# Mutations in a nanobody designed against ribosomal protein eL14

The target is the large ribosomal subunit protein eL14 from Methanococcus maripaludis.

Target sequence: MAAIEVGRVCIKTLGREAGNTCVIVEVLDKNFVVIDGSVKRRRCNLKHVEPTDKKVDLEKAASTEEVKLALDAAGLL

Starting nanobody, numbered sequentially along the chain: EVQLVESGGGLVQAGGSLRLFCAASGFTLERAYTAWLRQAPGKRREWVAMIGTRGEIDYADSVKDRFTISRDNAKNTVSLQMNSLKPEDTAIYFCAAVSMSSNRDARIRIHWGQGTQVTVSS

Modelled complex:
């Protein structure tokens, strides 16, 4: 199973951005992360993302442009 | 060891041209996603142009029709021809290339150059 960590590629599962690909850019606590990508950068409940087996090598708080560049290169945007 | 090195920056008057180069070592740019980004003082780094894994090319609206990205596979370089330069094009220009790890890790890695300064005077 894929770990919840900075750089983890996920699929948003709830809300108006459901189905959109995102990346965890920060782990806040056991229930919340910050996501970015094909979603606006925001705090998000872990119940509302599905982690994939893909990971971007990012430092914490990577820029939106960096996240989008990685996803676009991987064909996931 | 992957290394990207940008060159070709400098000072140029508005309306002029420059050609930037990004040379890669330890990494083959053929069929790699490569992009140019730029960062003006006090601003966020912004995307400028890309050439994708299948050769697809796209540009930011602000540079479309003035800038041309190209790749030279024999030299393992990507270049950015910049024409009709404007003062707002003043920035540090960065080359970025994306690699995917071997099949075990499914890792996506961005490699950055150090940047090259472009200054466009009025």
């Amino acid at each position: 199973m894929a770990a919840i960590e900075v750089g983890r590629v996920c699929i948003k599962t709830l809300g108006r951005e459901a189905g959109n690909t995102c990346v965890i850019v920060e782990v806040l606590d056991k229930n919340f992360v910050v996501i970015d990508g094909s979603v606006k950068r925001r705090r998000c409940n872990l119940k509302h993302v599905e982690p994939t087996d893909k990971k971007v090598d990012l430092e914490k708080a990577a820029s939106t442009e960096e996240v989008k560049l990685a996803l676009d290169a991987a064909g996931l945007l | 060891e992957v290394q990207l090195v940008e060159s070709g920056g400098g000072l140029v008057q508005a309306g002029g041209s420059l050609r930037l180069f990004c040379a890669a070592s330890g990494f083959t740019l053929e069929r790699a996603y490569t992009a140019w980004l730029r960062q003006a003082p006090g601003k966020r780094r912004e995307w400028v142009a890309m050439i994708g894994t299948r050769g697809e090319i796209d540009y930011a609206d602000s540079v479309k029709d003035r800038f041309t990205i190209s790749r030279d596979n024999a030299k393992n370089t990507v270049s950015l021809q910049m024409n009709s330069l404007k003062p707002e094009d003043t920035a540090i220009y960065f080359c970025a290339a994306v690699s995917m790890s071997s099949n075990r890790d499914a890792r996506i890695r961005i490699h950055w150059g150090q940047g090259t300064q472009v200054t466009v005077s009025s």

Nothing here has been measured at the bench: the structures and all effects on binding are computed predictions.

Design 1. Ala106Val changes a CDR3 residue that rests against target Lys54 and forms a main-chain hydrogen bond with target Lys55. Predicted affinity is higher than for the starting nanobody, and this becomes the baseline. Valine keeps both interactions and extends the backbone pairing to target Asp53, while binder Asp105 gains a salt bridge to target Arg8. Valine favors an extended backbone more than alanine does, which probably helps CDR3 lie along the target's strand.

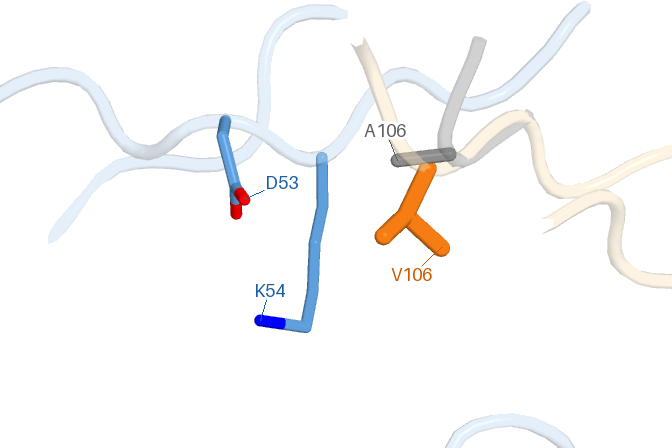
Ala106Val beside target Asp53 and Lys54, with the old side chain in gray, the new one in orange and target residues in blue. Throughout, dashed lines are the polar contacts of just the one model drawn; the text follows the consensus of the predictions, so the two can differ.

Design 2. Val98Met, Met100Trp and Arg107Asn go into CDR3 together. In the baseline, Val98 and Met100 touch Ala73 and Ala74 of the target helix, respectively, while Arg107 lies along target Lys55 and pairs with target Asp57. Predicted affinity is far lower. The complex cannot be modelled with confidence, so there are no new contacts to read. Extra bulk against the helix and a lost positive charge are both plausible causes, but they cannot be separated.

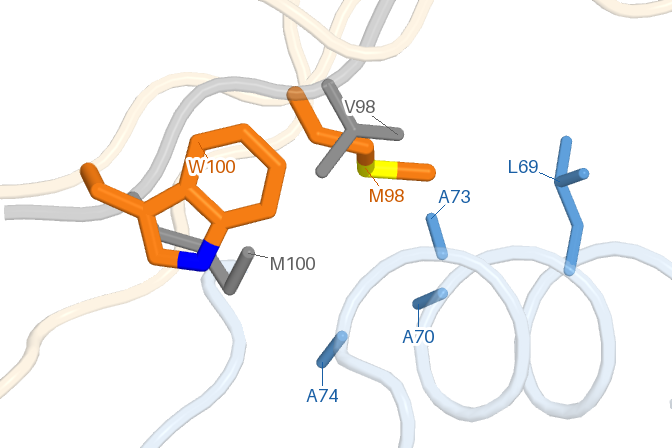
Val98Met and Met100Trp with target Leu69, Ala70, Ala73 and Ala74.

Design 3. Arg109Lys replaces a CDR3 arginine that forms a salt bridge with target Asp57. Predicted affinity is about the same, and the baseline stays. Lysine only grazes Asp57, and the bridge from binder Asp105 to target Arg8 also disappears. Apparently neither ion pair is worth much in this setting, as is common where water competes for the charges.

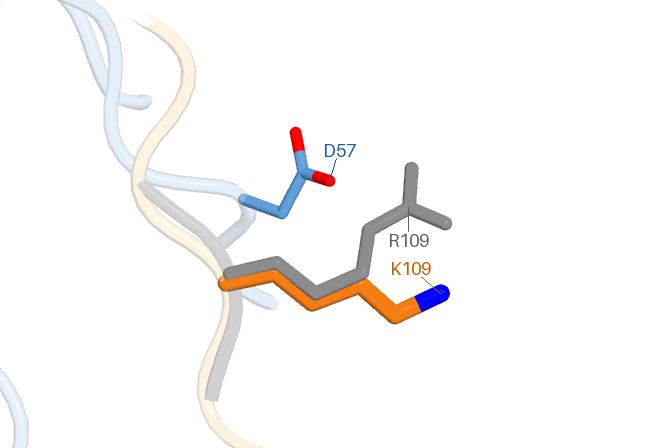
Arg109Lys next to target Asp57.

Design 4. Thr34Ala trims a CDR1 residue that has no consistent contact with the target. The mutation leaves predicted affinity essentially unchanged and is not kept. Alanine makes no steady contact either. Binder Arg107 loses its salt bridge to target Asp57 but also leaves the like-charged target Lys55, so those changes may be small or may cancel.

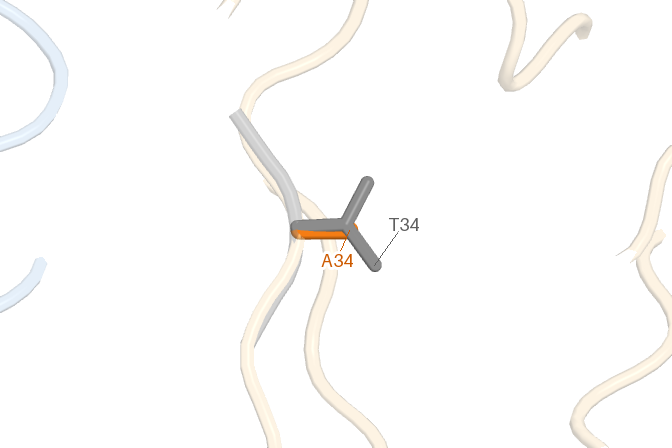
Thr34Ala, with no target residue near enough to draw.

Design 5. Ala32Val and Thr34Met, at CDR1 positions without stable target contacts, are combined with Val106Met, where valine pairs with the target strand and touches its Lys54. There is no appreciable change in predicted affinity, so the baseline stands. The CDR1 residues remain off the interface, and methionine does what valine did, as one might expect of a largely main-chain interaction. Binder Val98 and Met100 add contacts with the target helix, while binder Arg109 loses its salt bridge.

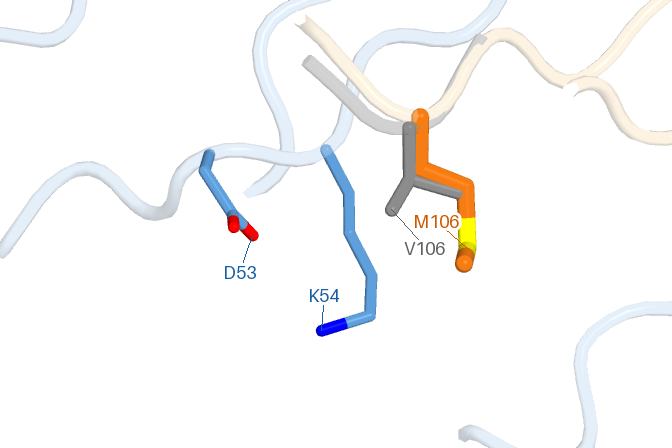
Val106Met with target Asp53 and Lys54.

Design 6. Asp105Glu lengthens the CDR3 acid that pairs with target Arg8. This gives higher predicted affinity, and Glu105 joins Val106 in the baseline. Glutamate makes the same salt bridge, so the contacts alone do not explain the gain. Its extra methylene may let the carboxylate reach Arg8 with less strain on the adjoining backbone.

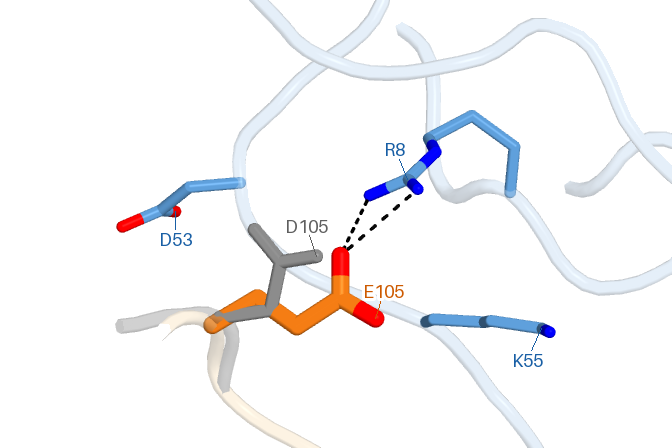
Asp105Glu among target Arg8, Asp53 and Lys55.

Design 7. Arg109Tyr puts an aromatic ring in place of an arginine that, in the current baseline, simply leans on target Asp57. Predicted affinity comes out slightly lower. Tyrosine still touches Asp57, and binder Arg45 and Val98 gain contacts with the target helix. However, binder Arg107 loses its bridge to Asp57, and binder Ile108 and Ile110 lose touch with target Ala74 and Leu69, respectively. The ring may shift CDR3 into a marginally poorer fit.

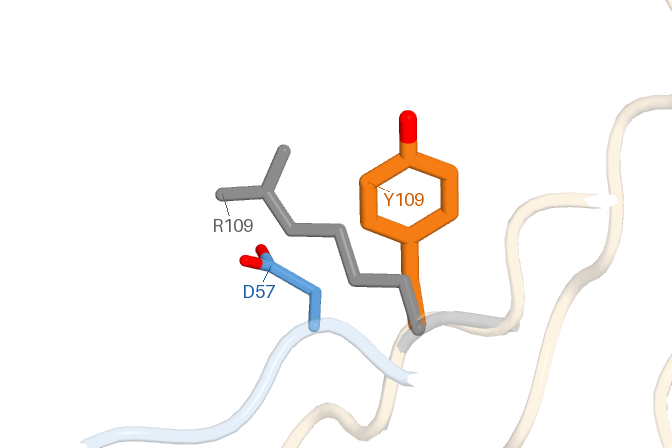
Arg109Tyr beside target Asp57.

Design 8. Tyr33Ser removes a CDR1 ring that lies across Leu69, Asp72 and Ala73 of the target helix and hydrogen-bonds to Asp72. The result is much lower predicted affinity. Serine reaches only Ala73. Binder Ala35, Trp47 and Met50 pick up helix contacts, while binder Arg107, Arg109 and Ile110 each lose some packing. Serine retains a hydroxyl, but it seems to take tyrosine's length and flat surface to reach Asp72 and cover Leu69.

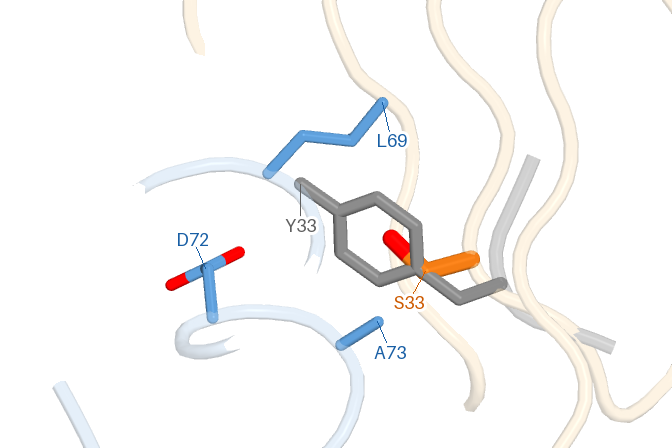
Tyr33Ser facing target Leu69, Asp72 and Ala73.

Design 9. Arg109Lys returns, now with Glu105 present and the arginine resting against target Asp57. Predicted affinity holds roughly level, and the mutation is not adopted. Lysine again makes only glancing contact with Asp57, and binder Glu105 now touches target Met1. The arginine's guanidinium group appears to contribute little here.

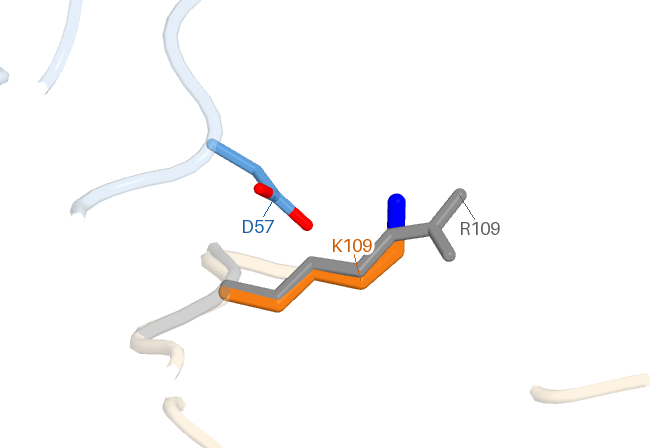
Arg109Lys and target Asp57.

Design 10. Ile108Leu swaps isomers at a CDR3 position whose backbone pairs with target Lys55 and Asp57. The isoleucine side chain sits between Val56 on the target's strand and Ala70 and Ala74 on its helix. Predicted affinity is far lower. Leucine keeps the hydrogen bonds and still touches Val56 and Ala74, but it misses Ala70, and binder Met100, Arg107 and Arg109 lose packing too. Since the volume is unchanged, the likely cause is shape: moving the branch one carbon outward spoils the fit between strand and helix.

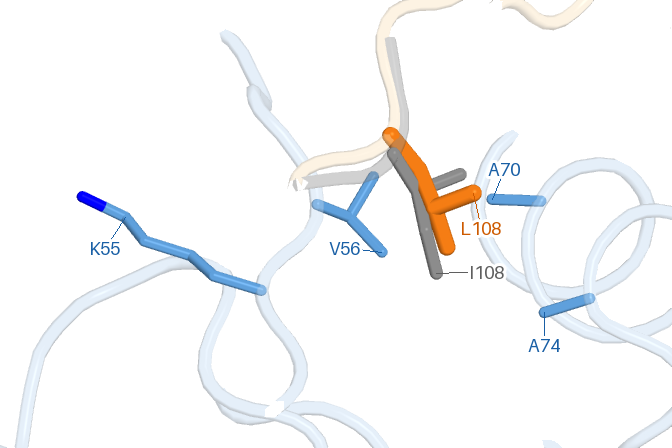
Ile108Leu among target Lys55, Val56, Ala70 and Ala74.

Design 11. Met100Ile, Val106Met and Arg109Lys alter CDR3 residues that touch target Ala74, Lys54 and Asp57, respectively. Together they leave predicted affinity about where it was, and the baseline is retained. Each new side chain meets the same partner as the old one, and the backbone pairing at binder position 106 survives. These look like equivalent replacements, though small opposing effects could be hidden.

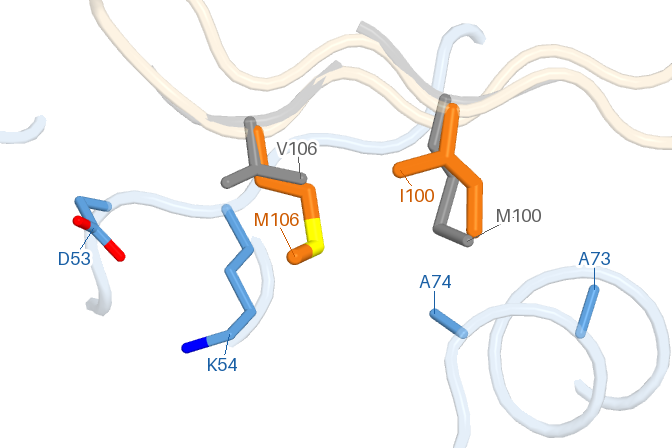
Val106Met and Met100Ile with target Asp53, Lys54, Ala73 and Ala74.

Design 12. Asn103Gly, at a CDR3 position with no lasting target contact, accompanies Val106Met and Arg109Lys, where the old residues touch target Lys54 and Asp57. Predicted affinity is higher, and all three mutations enter the baseline. Gly103 stays off the target, Met106 and Lys109 preserve the earlier contacts, and binder Glu105 now also lies against target Asp53. The other two mutations brought no gain in design 11, which points tentatively to the glycine. It can adopt backbone angles that are costly for most residues, and may ease the turn leading into the paired strand.

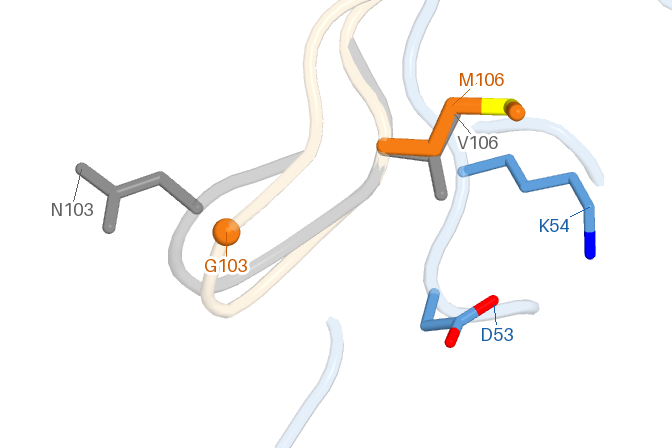
Val106Met and Asn103Gly, shown with target Asp53 and Lys54.

Design 13. Ile108Tyr brings a large ring to the spot where isoleucine meets target Val56, Ala70 and Ala74. This design has lower predicted affinity than the baseline. Tyrosine holds the backbone pairing but trades Ala70 for target Lys54. Binder Met100 comes away from the target helix, and framework Arg44 loses a salt bridge to target Glu65. As with leucine, Ala70 is left without this partner, and the ring is probably too large to seat as isoleucine does.

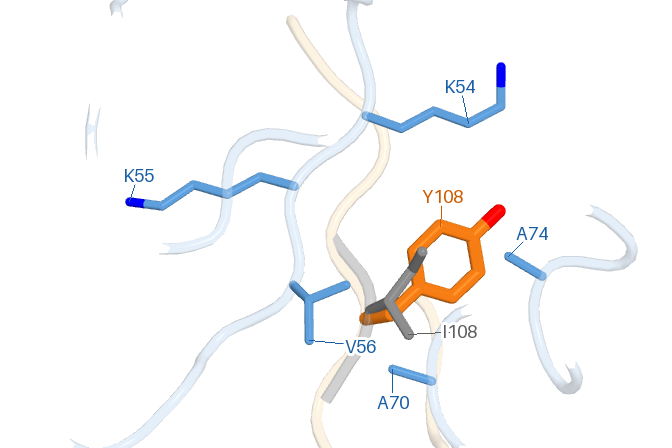
Ile108Tyr with target Lys54, Lys55, Val56, Ala70 and Ala74.

Design 14. Met106Glu introduces a negative charge where methionine lies on target Lys54 and pairs through its backbone with target Asp53 and Lys55. Predicted affinity is lower. Glutamate keeps these interactions and adds a salt bridge to Lys54, but its carboxylate also comes close to Asp53. Binder Met100, Glu105 and Lys109 lose some packing, while the framework gains both attractive and repulsive charge contacts with the target helix. Repulsion from Asp53 and the cost of desolvating the acid probably outweigh the new ion pair.

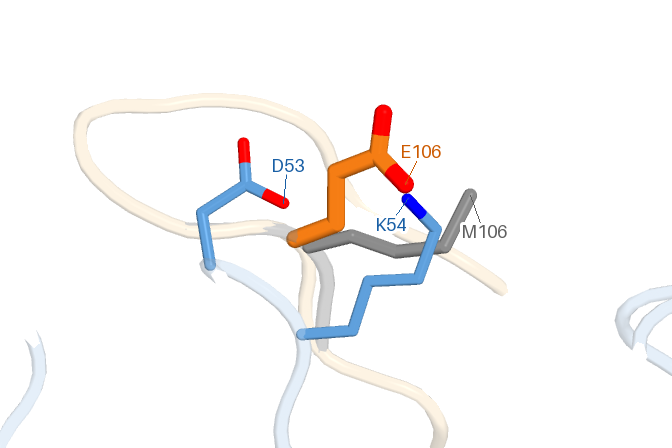
Met106Glu beside target Asp53 and Lys54.

Design 15. Ala35Leu in CDR1 and Met50Asn in CDR2 come with Met106Asp in CDR3. Ala35 and Met50 only brush target Leu69 and Asp72, respectively, while Met106 lies along the target strand. Predicted affinity ends up far lower. Leu35 now contacts Leu69, Asn50 has no steady partner, and Asp106 bridges to target Lys54 while sitting near target Asp53, as glutamate did. Binder Tyr33 loses its hold on Leu69 and Asp72, including the hydrogen bond. Leucine may be displacing that ring on top of a charge penalty at 106, but the loss cannot be assigned to any one mutation.

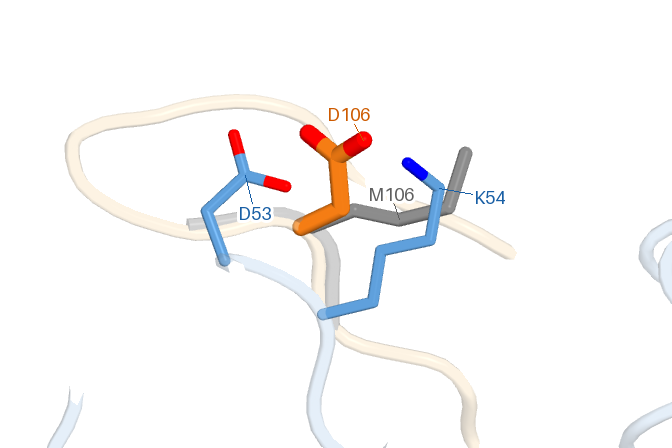
Met106Asp with target Asp53 and Lys54.

Design 16. Lys109Ala strips the charge and most of the side chain from a residue touching target Asp57. Predicted affinity hardly moves, and lysine stays in the baseline. Alanine still contacts Asp57, and binder Glu105 shifts its packing from target Asp53 to Lys55. Position 109 apparently needs neither length nor positive charge, despite the acid next to it.

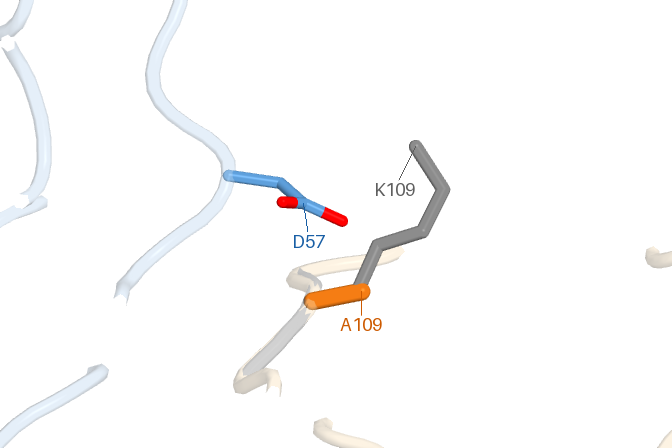
Lys109Ala next to target Asp57.

Design 17. Thr28Asp adds an acid at a CDR1 position that has no regular contact with the target. The change lowers predicted affinity. Aspartate finds no partner either, but binder Arg44 loses its bridge to target Glu65 and binder Glu105 leaves target Asp53, while binder Val98 gains target Leu69. These distant changes offer no clear explanation, though an effect on CDR1 conformation or overall charge is possible.

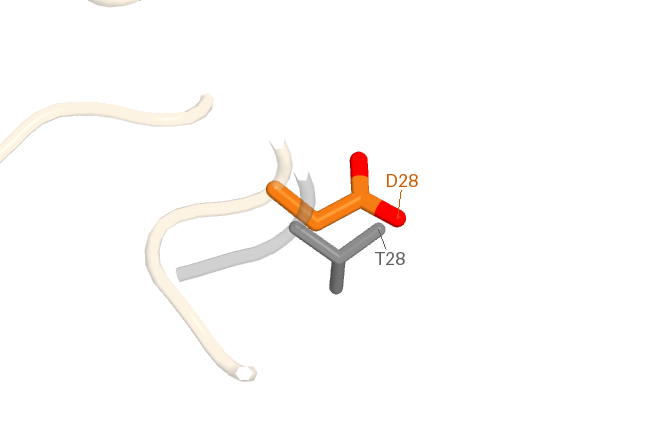
Thr28Asp, with no target residue close enough to show.

Design 18. Met100Ile, on its own, replaces the methionine spanning target Ala73 and Ala74. Predicted affinity is much the same, so methionine is kept. Isoleucine touches only Ala74, which seems sufficient. Binder Arg44 and Glu105 lose the same contacts as in design 17, suggesting that those losses were not the cause there. This design also differs from design 11 only by Gly103, which strengthens the case for glycine as the source of the gain in design 12.

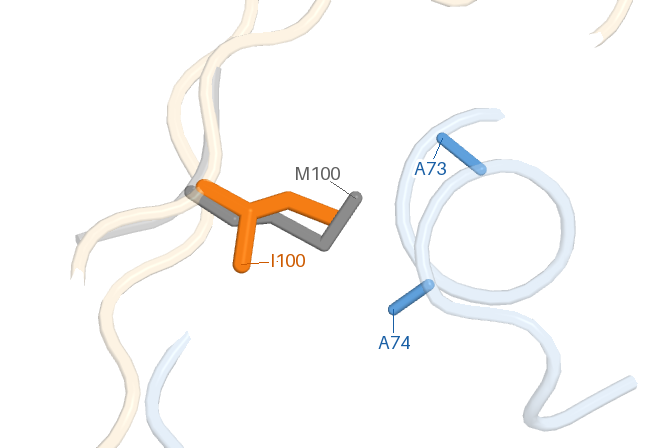
Met100Ile against target Ala73 and Ala74.

The best design overall is design 12, which carries Asn103Gly, Asp105Glu, Ala106Met and Arg109Lys relative to the start. Its predicted affinity is far higher than the starting nanobody's, and its interface is modelled with confidence.

Final sequence: EVQLVESGGGLVQAGGSLRLFCAASGFTLERAYTAWLRQAPGKRREWVAMIGTRGEIDYADSVKDRFTISRDNAKNTVSLQMNSLKPEDTAIYFCAAVSMSSGREMRIKIHWGQGTQVTVSS

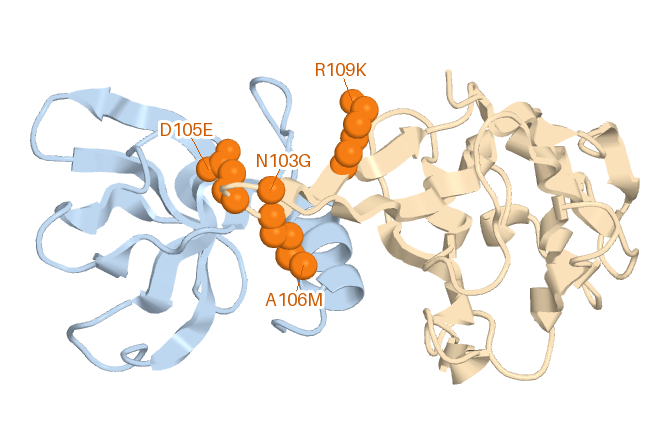
The whole final complex, with the target in pale blue, the binder in pale orange and the side chains that differ from the start as orange spheres.

The predictions favor a binder whose CDR3 pairs, backbone to backbone, with the target from Asp53 to Asp57 while covering the adjacent helix with nonpolar side chains. The clearest requirements are isoleucine at binder position 108, fitted between target Val56, Ala70 and Ala74, and tyrosine at 33, lying across the helix and bonded to target Asp72. Binder Val98, Ile110 and Trp112 complete the helix contact, although none is varied alone, and position 100 accepts methionine or isoleucine.

Along the binder's loop, the predictions favor glutamate over aspartate at 105, facing target Arg8, an uncharged valine or methionine at 106, and probably glycine at 103. Position 109 is permissive, taking arginine, lysine or alanine, with a slight penalty for tyrosine. The changes to avoid are reshaping or enlarging Ile108, shrinking Tyr33 and possibly crowding it, and placing an acid at 28 or at 106, even though the latter can reach target Lys54. Enlarging 98 and 100 while removing Arg107 is also strongly disfavored as a combination.